Mutating an antibody against a bacterial Ig-like domain

The target is an Ig-like domain-containing protein from a Marinimicrobia bacterium: MNNRIVPLLLFIGFAFWSCGNNAPVITSLTADPETTSIGGTVLLTCNAHDEEDESFDYTWDCTLGTIIGDGNTATWTAPDETGVFSISCEVMDSDHGNAIETIDIMVIMDIIAS

The starting binder is an antibody Fv: VH: QVQLQESGPGLVKPSETLSLTCTVSGGLNSGDRYSLGWIRQPPGKGLEWIGSILSSGLTLYNPSLKSRVTISVDTSKNQFSLKMNSMTAADTAVYYCARGQLRPRGGGGYSIPGDFDYWGQGTLVTVSS VL: QSALTQPPSVSGAPGQRVAISCTGSSANIGESNSVHWYQQLPRTAPKLLIYGNSNRPSGVPDRFSGSQSGTSASLVITGLQPEDEADYFCQSFDLITRALVFGTGTKVTVL

Predicted starting complex, target first:
Amino acid sequence: MNNRIVPLLLFIGFAFWSCGNNAPVITSLTADPETTSIGGTVLLTCNAHDEEDESFDYTWDCTLGTIIGDGNTATWTAPDETGVFSISCEVMDSDHGNAIETIDIMVIMDIIAS
Amino acid sequence: QVQLQESGPGLVKPSETLSLTCTVSGGLNSGDRYSLGWIRQPPGKGLEWIGSILSSGLTLYNPSLKSRVTISVDTSKNQFSLKMNSMTAADTAVYYCARGQLRPRGGGGYSIPGDFDYWGQGTLVTVSS
Amino acid sequence: QSALTQPPSVSGAPGQRVAISCTGSSANIGESNSVHWYQQLPRTAPKLLIYGNSNRPSGVPDRFSGSQSGTSASLVITGLQPEDEADYFCQSFDLITRALVFGTGTKVTVL
């Protein structure tokens, strides 16, 4: 049954069968709008693709403000401060390959006559 | 160490498109947080901001020019560009490229980009038939 | 017409103090929009002189100072020198137009 060549070939063959290009690719990360007011809301969409896996886990994070994700989309509520703030989307596939992208949103103050 | 140099035609005919390129010596590193801008100055007059593009790709345009302006960046060439359609005599000006650094704010994030600490020497663009 | 208003010219003798005003509105000068200042020597590009209302970049002499109050800003030059003869521009961000705006410019003359 087993000989020294067969185990070595199986070991080499096993290593060769490991998943190749597992990392997902983020094809776009968009924000609507890219400039908003204090407390304004921004809809984010992350599109990703993987040759082996079409099902992804999405993790959303922000430097400031509040982000609530729902799969490949998220709603960011701007903080009560003006500036430029970053939102990130990390995409993970079933093999724990990942990709991450970041987008900037400008937050300004609306001037509305009261 | 950062130096900016504008390049492009000095003469443009009415209705034609202006294309200018700015080369950034010292490079456009992806880890840096910067703002790249185009500003113009008609001879003997004041400064007018045309538009800016941040290192993240966020792009801002002067609303009065937005319909005919495109700013783009090519980090592999350390360059950014201005394209302005439908040139008229009113567009005759010295055109500057400029770079500013996004300034961190307390509490997180960056201040709204606005200041430019590196400027090119400027290039005169004349719109004449 | 989102321009910041500056006096067209100011003058002073060497050693004197001059001040340049920059007048805006709640849309472009306030707590959310810092004022920056540029010096433009004849036939040269503008040079950043003051950023964030009052900060001097490295290499700018301490005789240049900036301040902001309400919807106005001020650049002060103390100990005026012949090489300070230039055009000076303020700049901020206008919240209504969502644009960077420059002041109308002030020519400083050294007598």

Binder residues carry H: or L: for the heavy or light chain, and target residues have no prefix. Numbering runs sequentially along each chain. All structures, and all verdicts on whether a mutation strengthens, weakens or maintains binding, are computed rather than measured.

The site centres on two target strands, Gly83 to Ser86 and Asp104 to Ile108. At the start, H:Leu58, H:Leu60, H:Ile112, H:Pro113 and L:Phe93 cluster around Met106. H:Arg33 forms a salt bridge with Asp104, H:Arg105 forms another with Glu81, and H:Tyr110 pairs its backbone with that of Val84. Each trial modifies the best design so far, called the parent.

What does leucine in place of H:Gly108 do? It is predicted to be harmful. This CDR-H3 glycine only grazes Phe85, and leucine adds just faint contact with Thr63 and Leu64. The contacts do not explain the loss, though the loop may need glycine's flexibility.

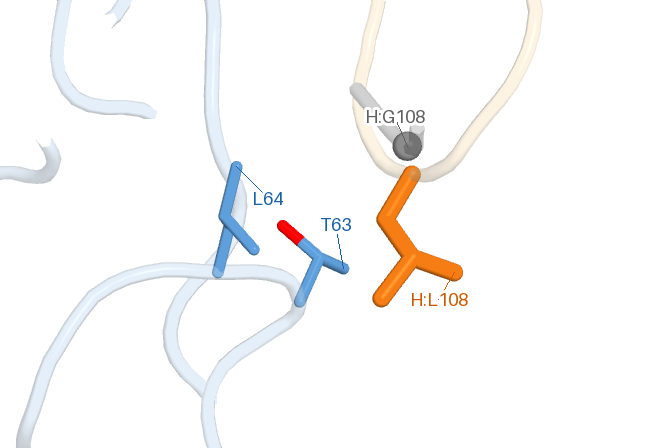
Leucine (orange) in place of H:Gly108 (gray), with target residues Thr63 and Leu64 in blue. Only one of the repeated predictions is pictured each time, with dashes for its possible hydrogen bonds; the description keeps to bonds found in a majority of the models.

How about phenylalanine in place of H:Tyr110? The swap is predicted to be harmless, with no clear gain, so the parent stays. The backbone hydrogen bond to Val84 needs no tyrosine hydroxyl and survives, while H:Leu54 gains contact with Val84.

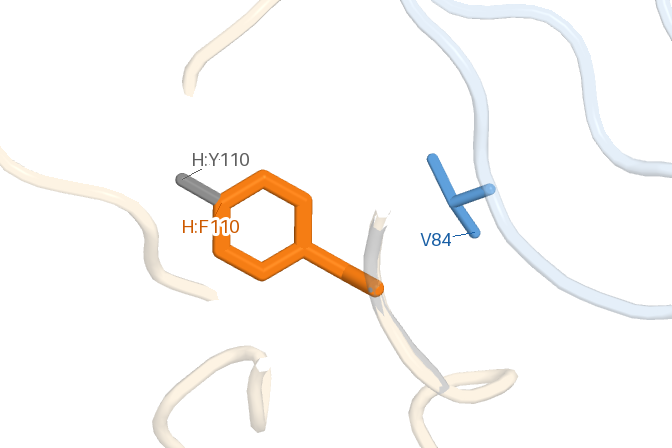
Phenylalanine in place of H:Tyr110, with Val84.

What happens with serine in place of H:Leu58, proline in place of H:Gly109, aspartate in place of H:Ser111 and arginine in place of L:Ser32? Together they are predicted to be very harmful. In the parent, H:Leu58 lies against Glu34 and Met106, L:Ser32 meets Thr82, and the other two skim the Val84 strand. The variant cannot be placed reliably on the target, so the cause is unresolved.

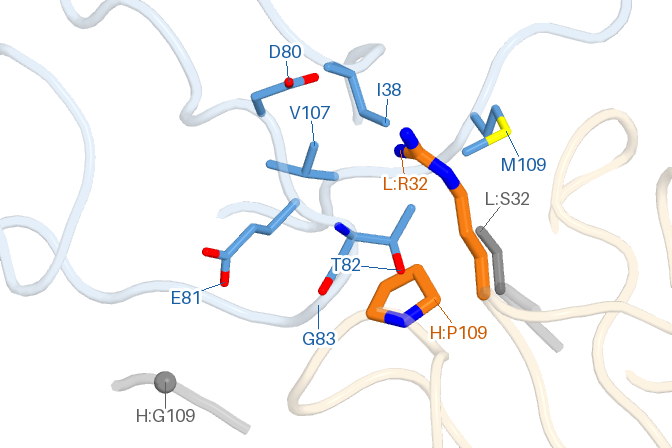
Arginine in place of L:Ser32 and proline in place of H:Gly109, overlaid on the parent's pose, with Glu81, Thr82 and Gly83.

And phenylalanine in place of H:Leu58? This mutation is predicted to be helpful and joins the parent. The CDR-H2 ring keeps leucine's contacts with Glu34 and Met106 and also reaches Asp104, suggesting that a broader, flatter side chain covers this patch better.

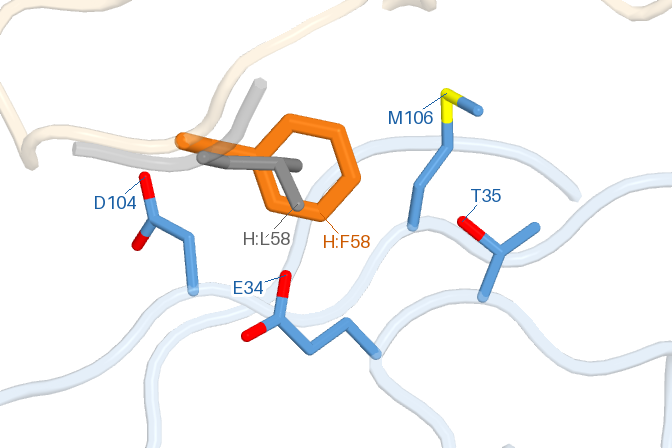
Phenylalanine in place of H:Leu58, with Glu34, Thr35, Asp104 and Met106.

What comes of histidine in place of H:Phe58, methionine in place of H:Arg105, leucine in place of H:Gly108 and glutamine in place of L:Leu95? The set is predicted to be severely harmful. Histidine hydrogen-bonds to the target backbone but leaves Met106, and methionine trades the Glu81 salt bridge for contact with Phe85. Leucine engages Thr63, while glutamine gives up Ile108 and bonds to the Met109 backbone. Elsewhere, H:Ser56 loses its bond to Asp104 and L:Phe93 comes off Met106. The new hydrogen bonds apparently cannot repay the lost packing and charge pairing, though no single mutation can be blamed.

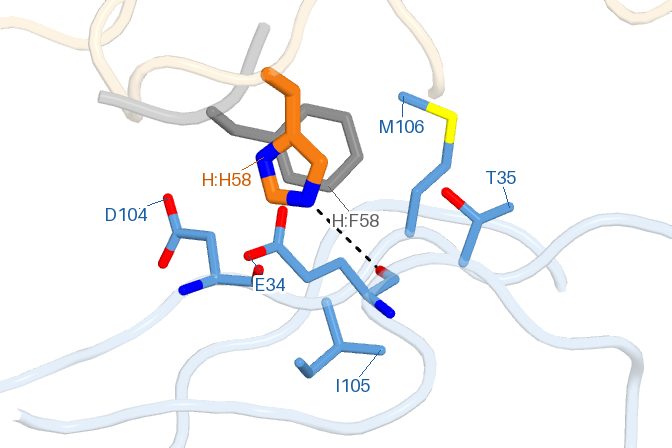
Histidine in place of H:Phe58, with Glu34, Asp104 and Met106.

How does the design fare with asparagine in place of H:Ser35, phenylalanine in place of H:Leu60, threonine in place of H:Ile112 and alanine in place of L:Pro57? The combination is predicted to be helpful, and all four carry forward. H:Phe60 rests on Met106 as leucine did, while H:Thr112 keeps Gly83 but releases Met106, which H:Pro113 now contacts. L:Leu95 moves from Ile108 to Thr82 and gains a backbone bond with Met109. Neither H:35 nor L:57 touches the target steadily, before or after. The gain may reflect a general resettling of the loops.

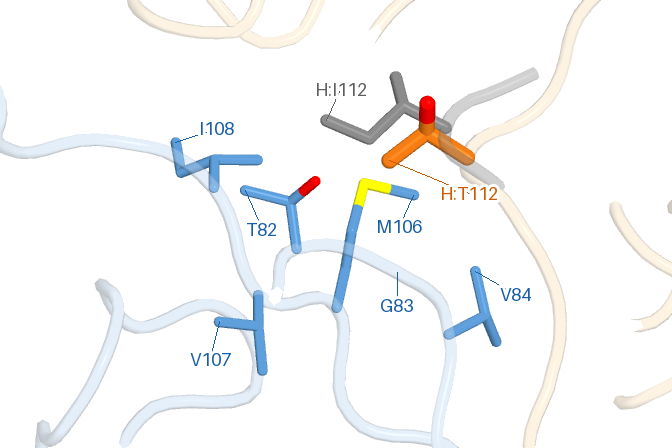
Threonine in place of H:Ile112, with Thr82, Gly83 and Met106.

What about lysine in place of H:Asn29, valine in place of H:Gly109 and threonine in place of L:Glu31? This trio is predicted to be helpful, making a new parent. Where glycine only brushed the surface, valine nestles against Thr63, Leu64 and Phe85. The neighbouring H:Gly107 and H:Gly108 gain backbone hydrogen bonds to Thr63 and Ser86, respectively, although H:Arg105 loses some packing. The other two positions make no steady contact, so valine filling a largely hydrophobic patch is a plausible explanation, but it is not tested alone.

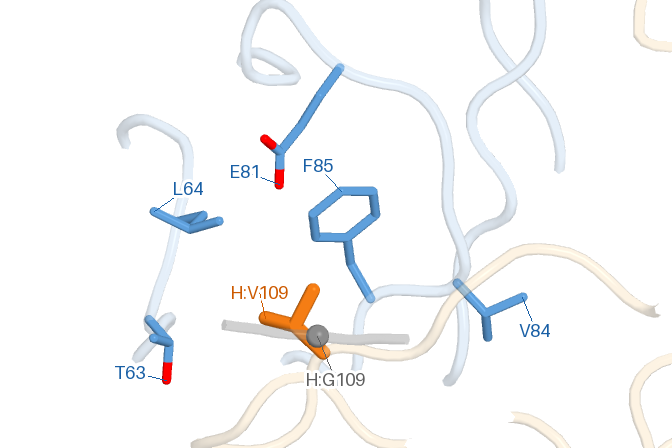
Valine in place of H:Gly109, with Thr63, Leu64 and Phe85.

What follows from tyrosine in place of H:Arg33 and asparagine in place of both H:Gly107 and H:Gly108? These mutations are predicted to be harmful. The asparagines preserve the glycines' backbone bonds. Tyrosine, in CDR-H1, touches Val84 and hydrogen-bonds to Asp104, but arginine's salt bridge and its bond to Ser86 are gone, as is the contact of H:Phe60 with Met106. The missing charge may account for part of the cost.

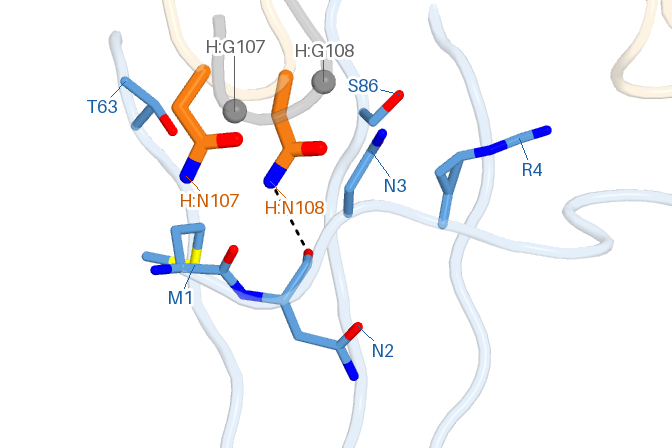
Asparagine in place of H:Gly107 and H:Gly108, with Thr63 and Ser86.

What does serine in place of H:Arg33 do alone? It is predicted to be very harmful. The short, neutral side chain holds neither Asp104 nor Ser86, and H:Leu102 slips off Val84. Arginine's reach and positive charge both appear well suited to this acidic spot.

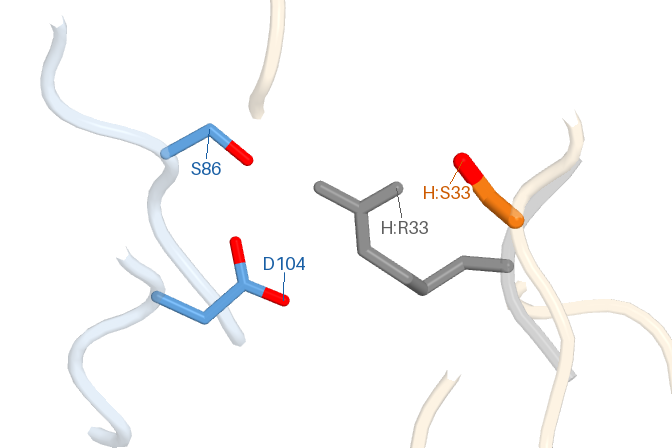
Serine in place of H:Arg33, with Ser86 and Asp104.

How about phenylalanine in place of H:Leu102, isoleucine in place of H:Val109, arginine in place of L:Leu95 and phenylalanine in place of L:Arg98? As a group, they are predicted to be highly harmful. All four original residues contact the target: H:Leu102 at Val84, H:Val109 around Leu64, L:Leu95 at Thr82 and Met109, and L:Arg98 at Thr35, Met106 and Ile108. No trustworthy complex emerges to show which replacement is at fault.

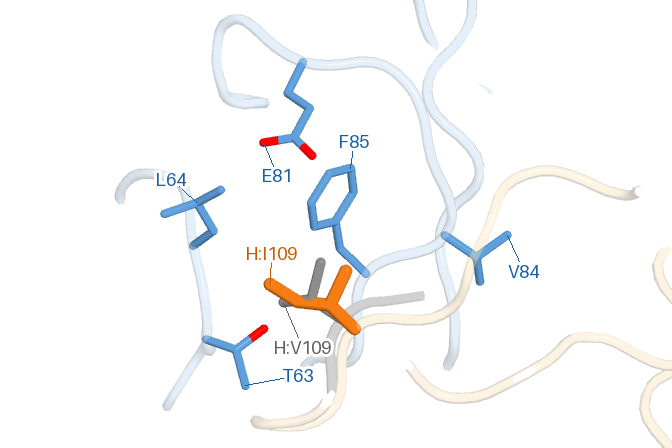
Isoleucine in place of H:Val109, with Thr63, Leu64 and Phe85.

What is the effect of methionine in place of H:Ser111, leucine in place of L:Phe93 and tryptophan in place of L:Leu95? The change is predicted to be harmful. Methionine, like serine, hardly meets the target. In CDR-L3, leucine loses the ring's contact with Met106, while tryptophan adds Ile108 and Ile111 but drops the backbone bond to Met109. The binder shifts, and H:Gly107 and H:Gly108 lose their bonds, so extra contact on one side may come at the other's expense.

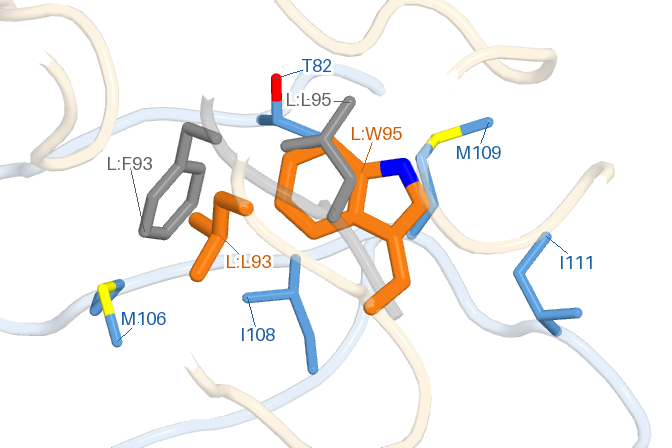
Tryptophan in place of L:Leu95 and leucine in place of L:Phe93, with Thr82, Met106, Ile108, Met109 and Ile111.

And tryptophan in place of H:Phe58? This single mutation is predicted to be severely harmful. Tryptophan retains phenylalanine's partners, adds Ile105 and hydrogen-bonds to Glu34. However, H:Leu54 leaves Val84, and the bonds from H:Ser56 to Asp104 and H:Gly107 to Thr63 break. The larger ring seems to fit only by disturbing the rest of the interface.

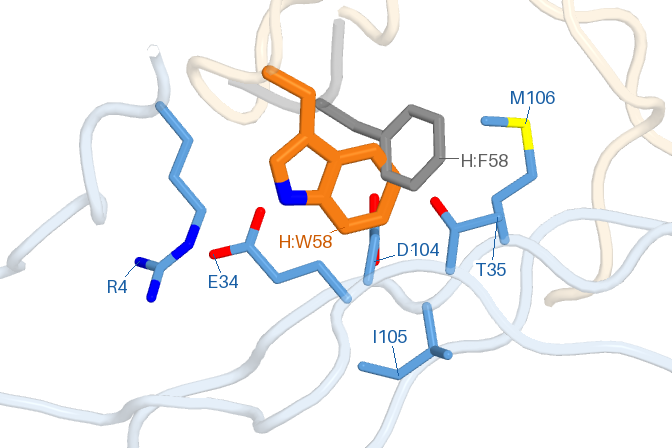
Tryptophan in place of H:Phe58, with Glu34, Asp104, Ile105 and Met106.

What happens with tyrosine in place of H:Gly107, arginine in place of H:Tyr110, leucine in place of L:Phe93 and phenylalanine in place of L:Leu95? The four are predicted to be very harmful. H:Tyr107 trades the Thr63 bond for contact with Thr102. H:Arg110 abandons the Val84 backbone and takes over the Glu81 salt bridge from H:Arg105. L:Phe95 keeps the bond to Met109, but L:Leu93 misses Met106. The binder shifts and H:Gly108 releases Ser86, so lost backbone pairing along CDR-H3 is a likely contributor.

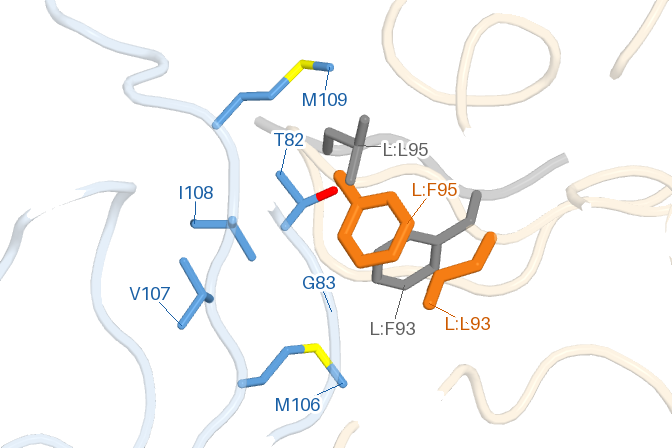
Phenylalanine in place of L:Leu95 and leucine in place of L:Phe93, with Thr82, Gly83, Met106 and Met109.

What comes of asparagine in place of H:Leu54, tyrosine in place of H:Phe58 and threonine in place of H:Gly106? This set is predicted to be highly harmful. In the parent, H:Leu54 covers Val84, H:Phe58 spans Glu34, Asp104 and Met106, and H:Gly106 grazes Thr63. Added polarity may suit the hydrophobic contacts poorly, but the variant's placement is too uncertain to tell.

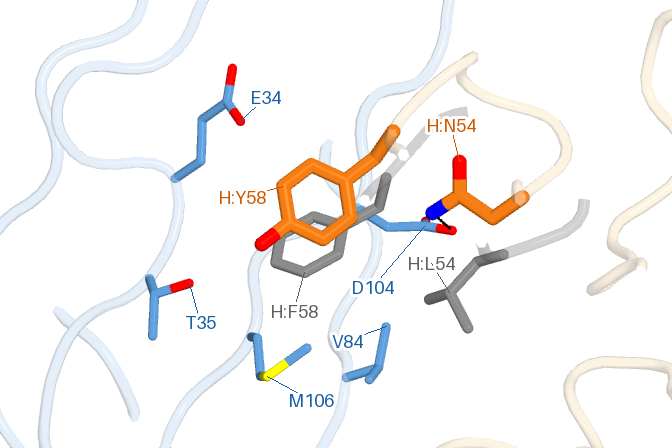
Tyrosine in place of H:Phe58 and asparagine in place of H:Leu54, with Glu34, Val84, Asp104 and Met106.

The best design overall comes from the seventh trial and is predicted to bind far better than the start. It carries H:Lys29, H:Asn35, H:Phe58, H:Phe60, H:Val109, H:Thr112, L:Thr31 and L:Ala57.

Its sequence is: VH: QVQLQESGPGLVKPSETLSLTCTVSGGLKSGDRYNLGWIRQPPGKGLEWIGSILSSGFTFYNPSLKSRVTISVDTSKNQFSLKMNSMTAADTAVYYCARGQLRPRGGGVYSTPGDFDYWGQGTLVTVSS VL: QSALTQPPSVSGAPGQRVAISCTGSSANIGTSNSVHWYQQLPRTAPKLLIYGNSNRASGVPDRFSGSQSGTSASLVITGLQPEDEADYFCQSFDLITRALVFGTGTKVTVL

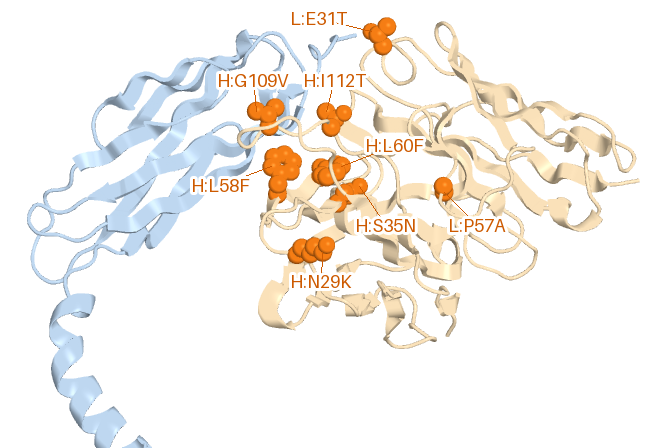
The final complex, with the target pale blue, the binder pale orange and the side chains that differ from the start as orange spheres.

Against this target, the predictions favor hydrophobic cover for Met106, bordered by polar anchors. The clearest preferences, each backed by single mutations, are phenylalanine at H:58 and arginine at H:33 facing Asp104. H:Phe60, H:Pro113, L:Phe93 and L:Arg98 also surround Met106, while H:Ser56 bonds to Asp104 and H:Arg105 pairs with Glu81. Combined mutations suggest, less firmly, a compact hydrophobic residue at H:109 and leucines at H:54, H:102 and L:95.

The predictions also favor keeping CDR-H3's backbone bonds to Thr63, Val84 and Ser86, with glycines at H:107 and H:108 and either tyrosine or phenylalanine at H:110. They disfavor a short, neutral residue at H:33, leucine at H:108, tryptophan at H:58, and combinations that uncover Met106 or win local contacts at the cost of those backbone bonds.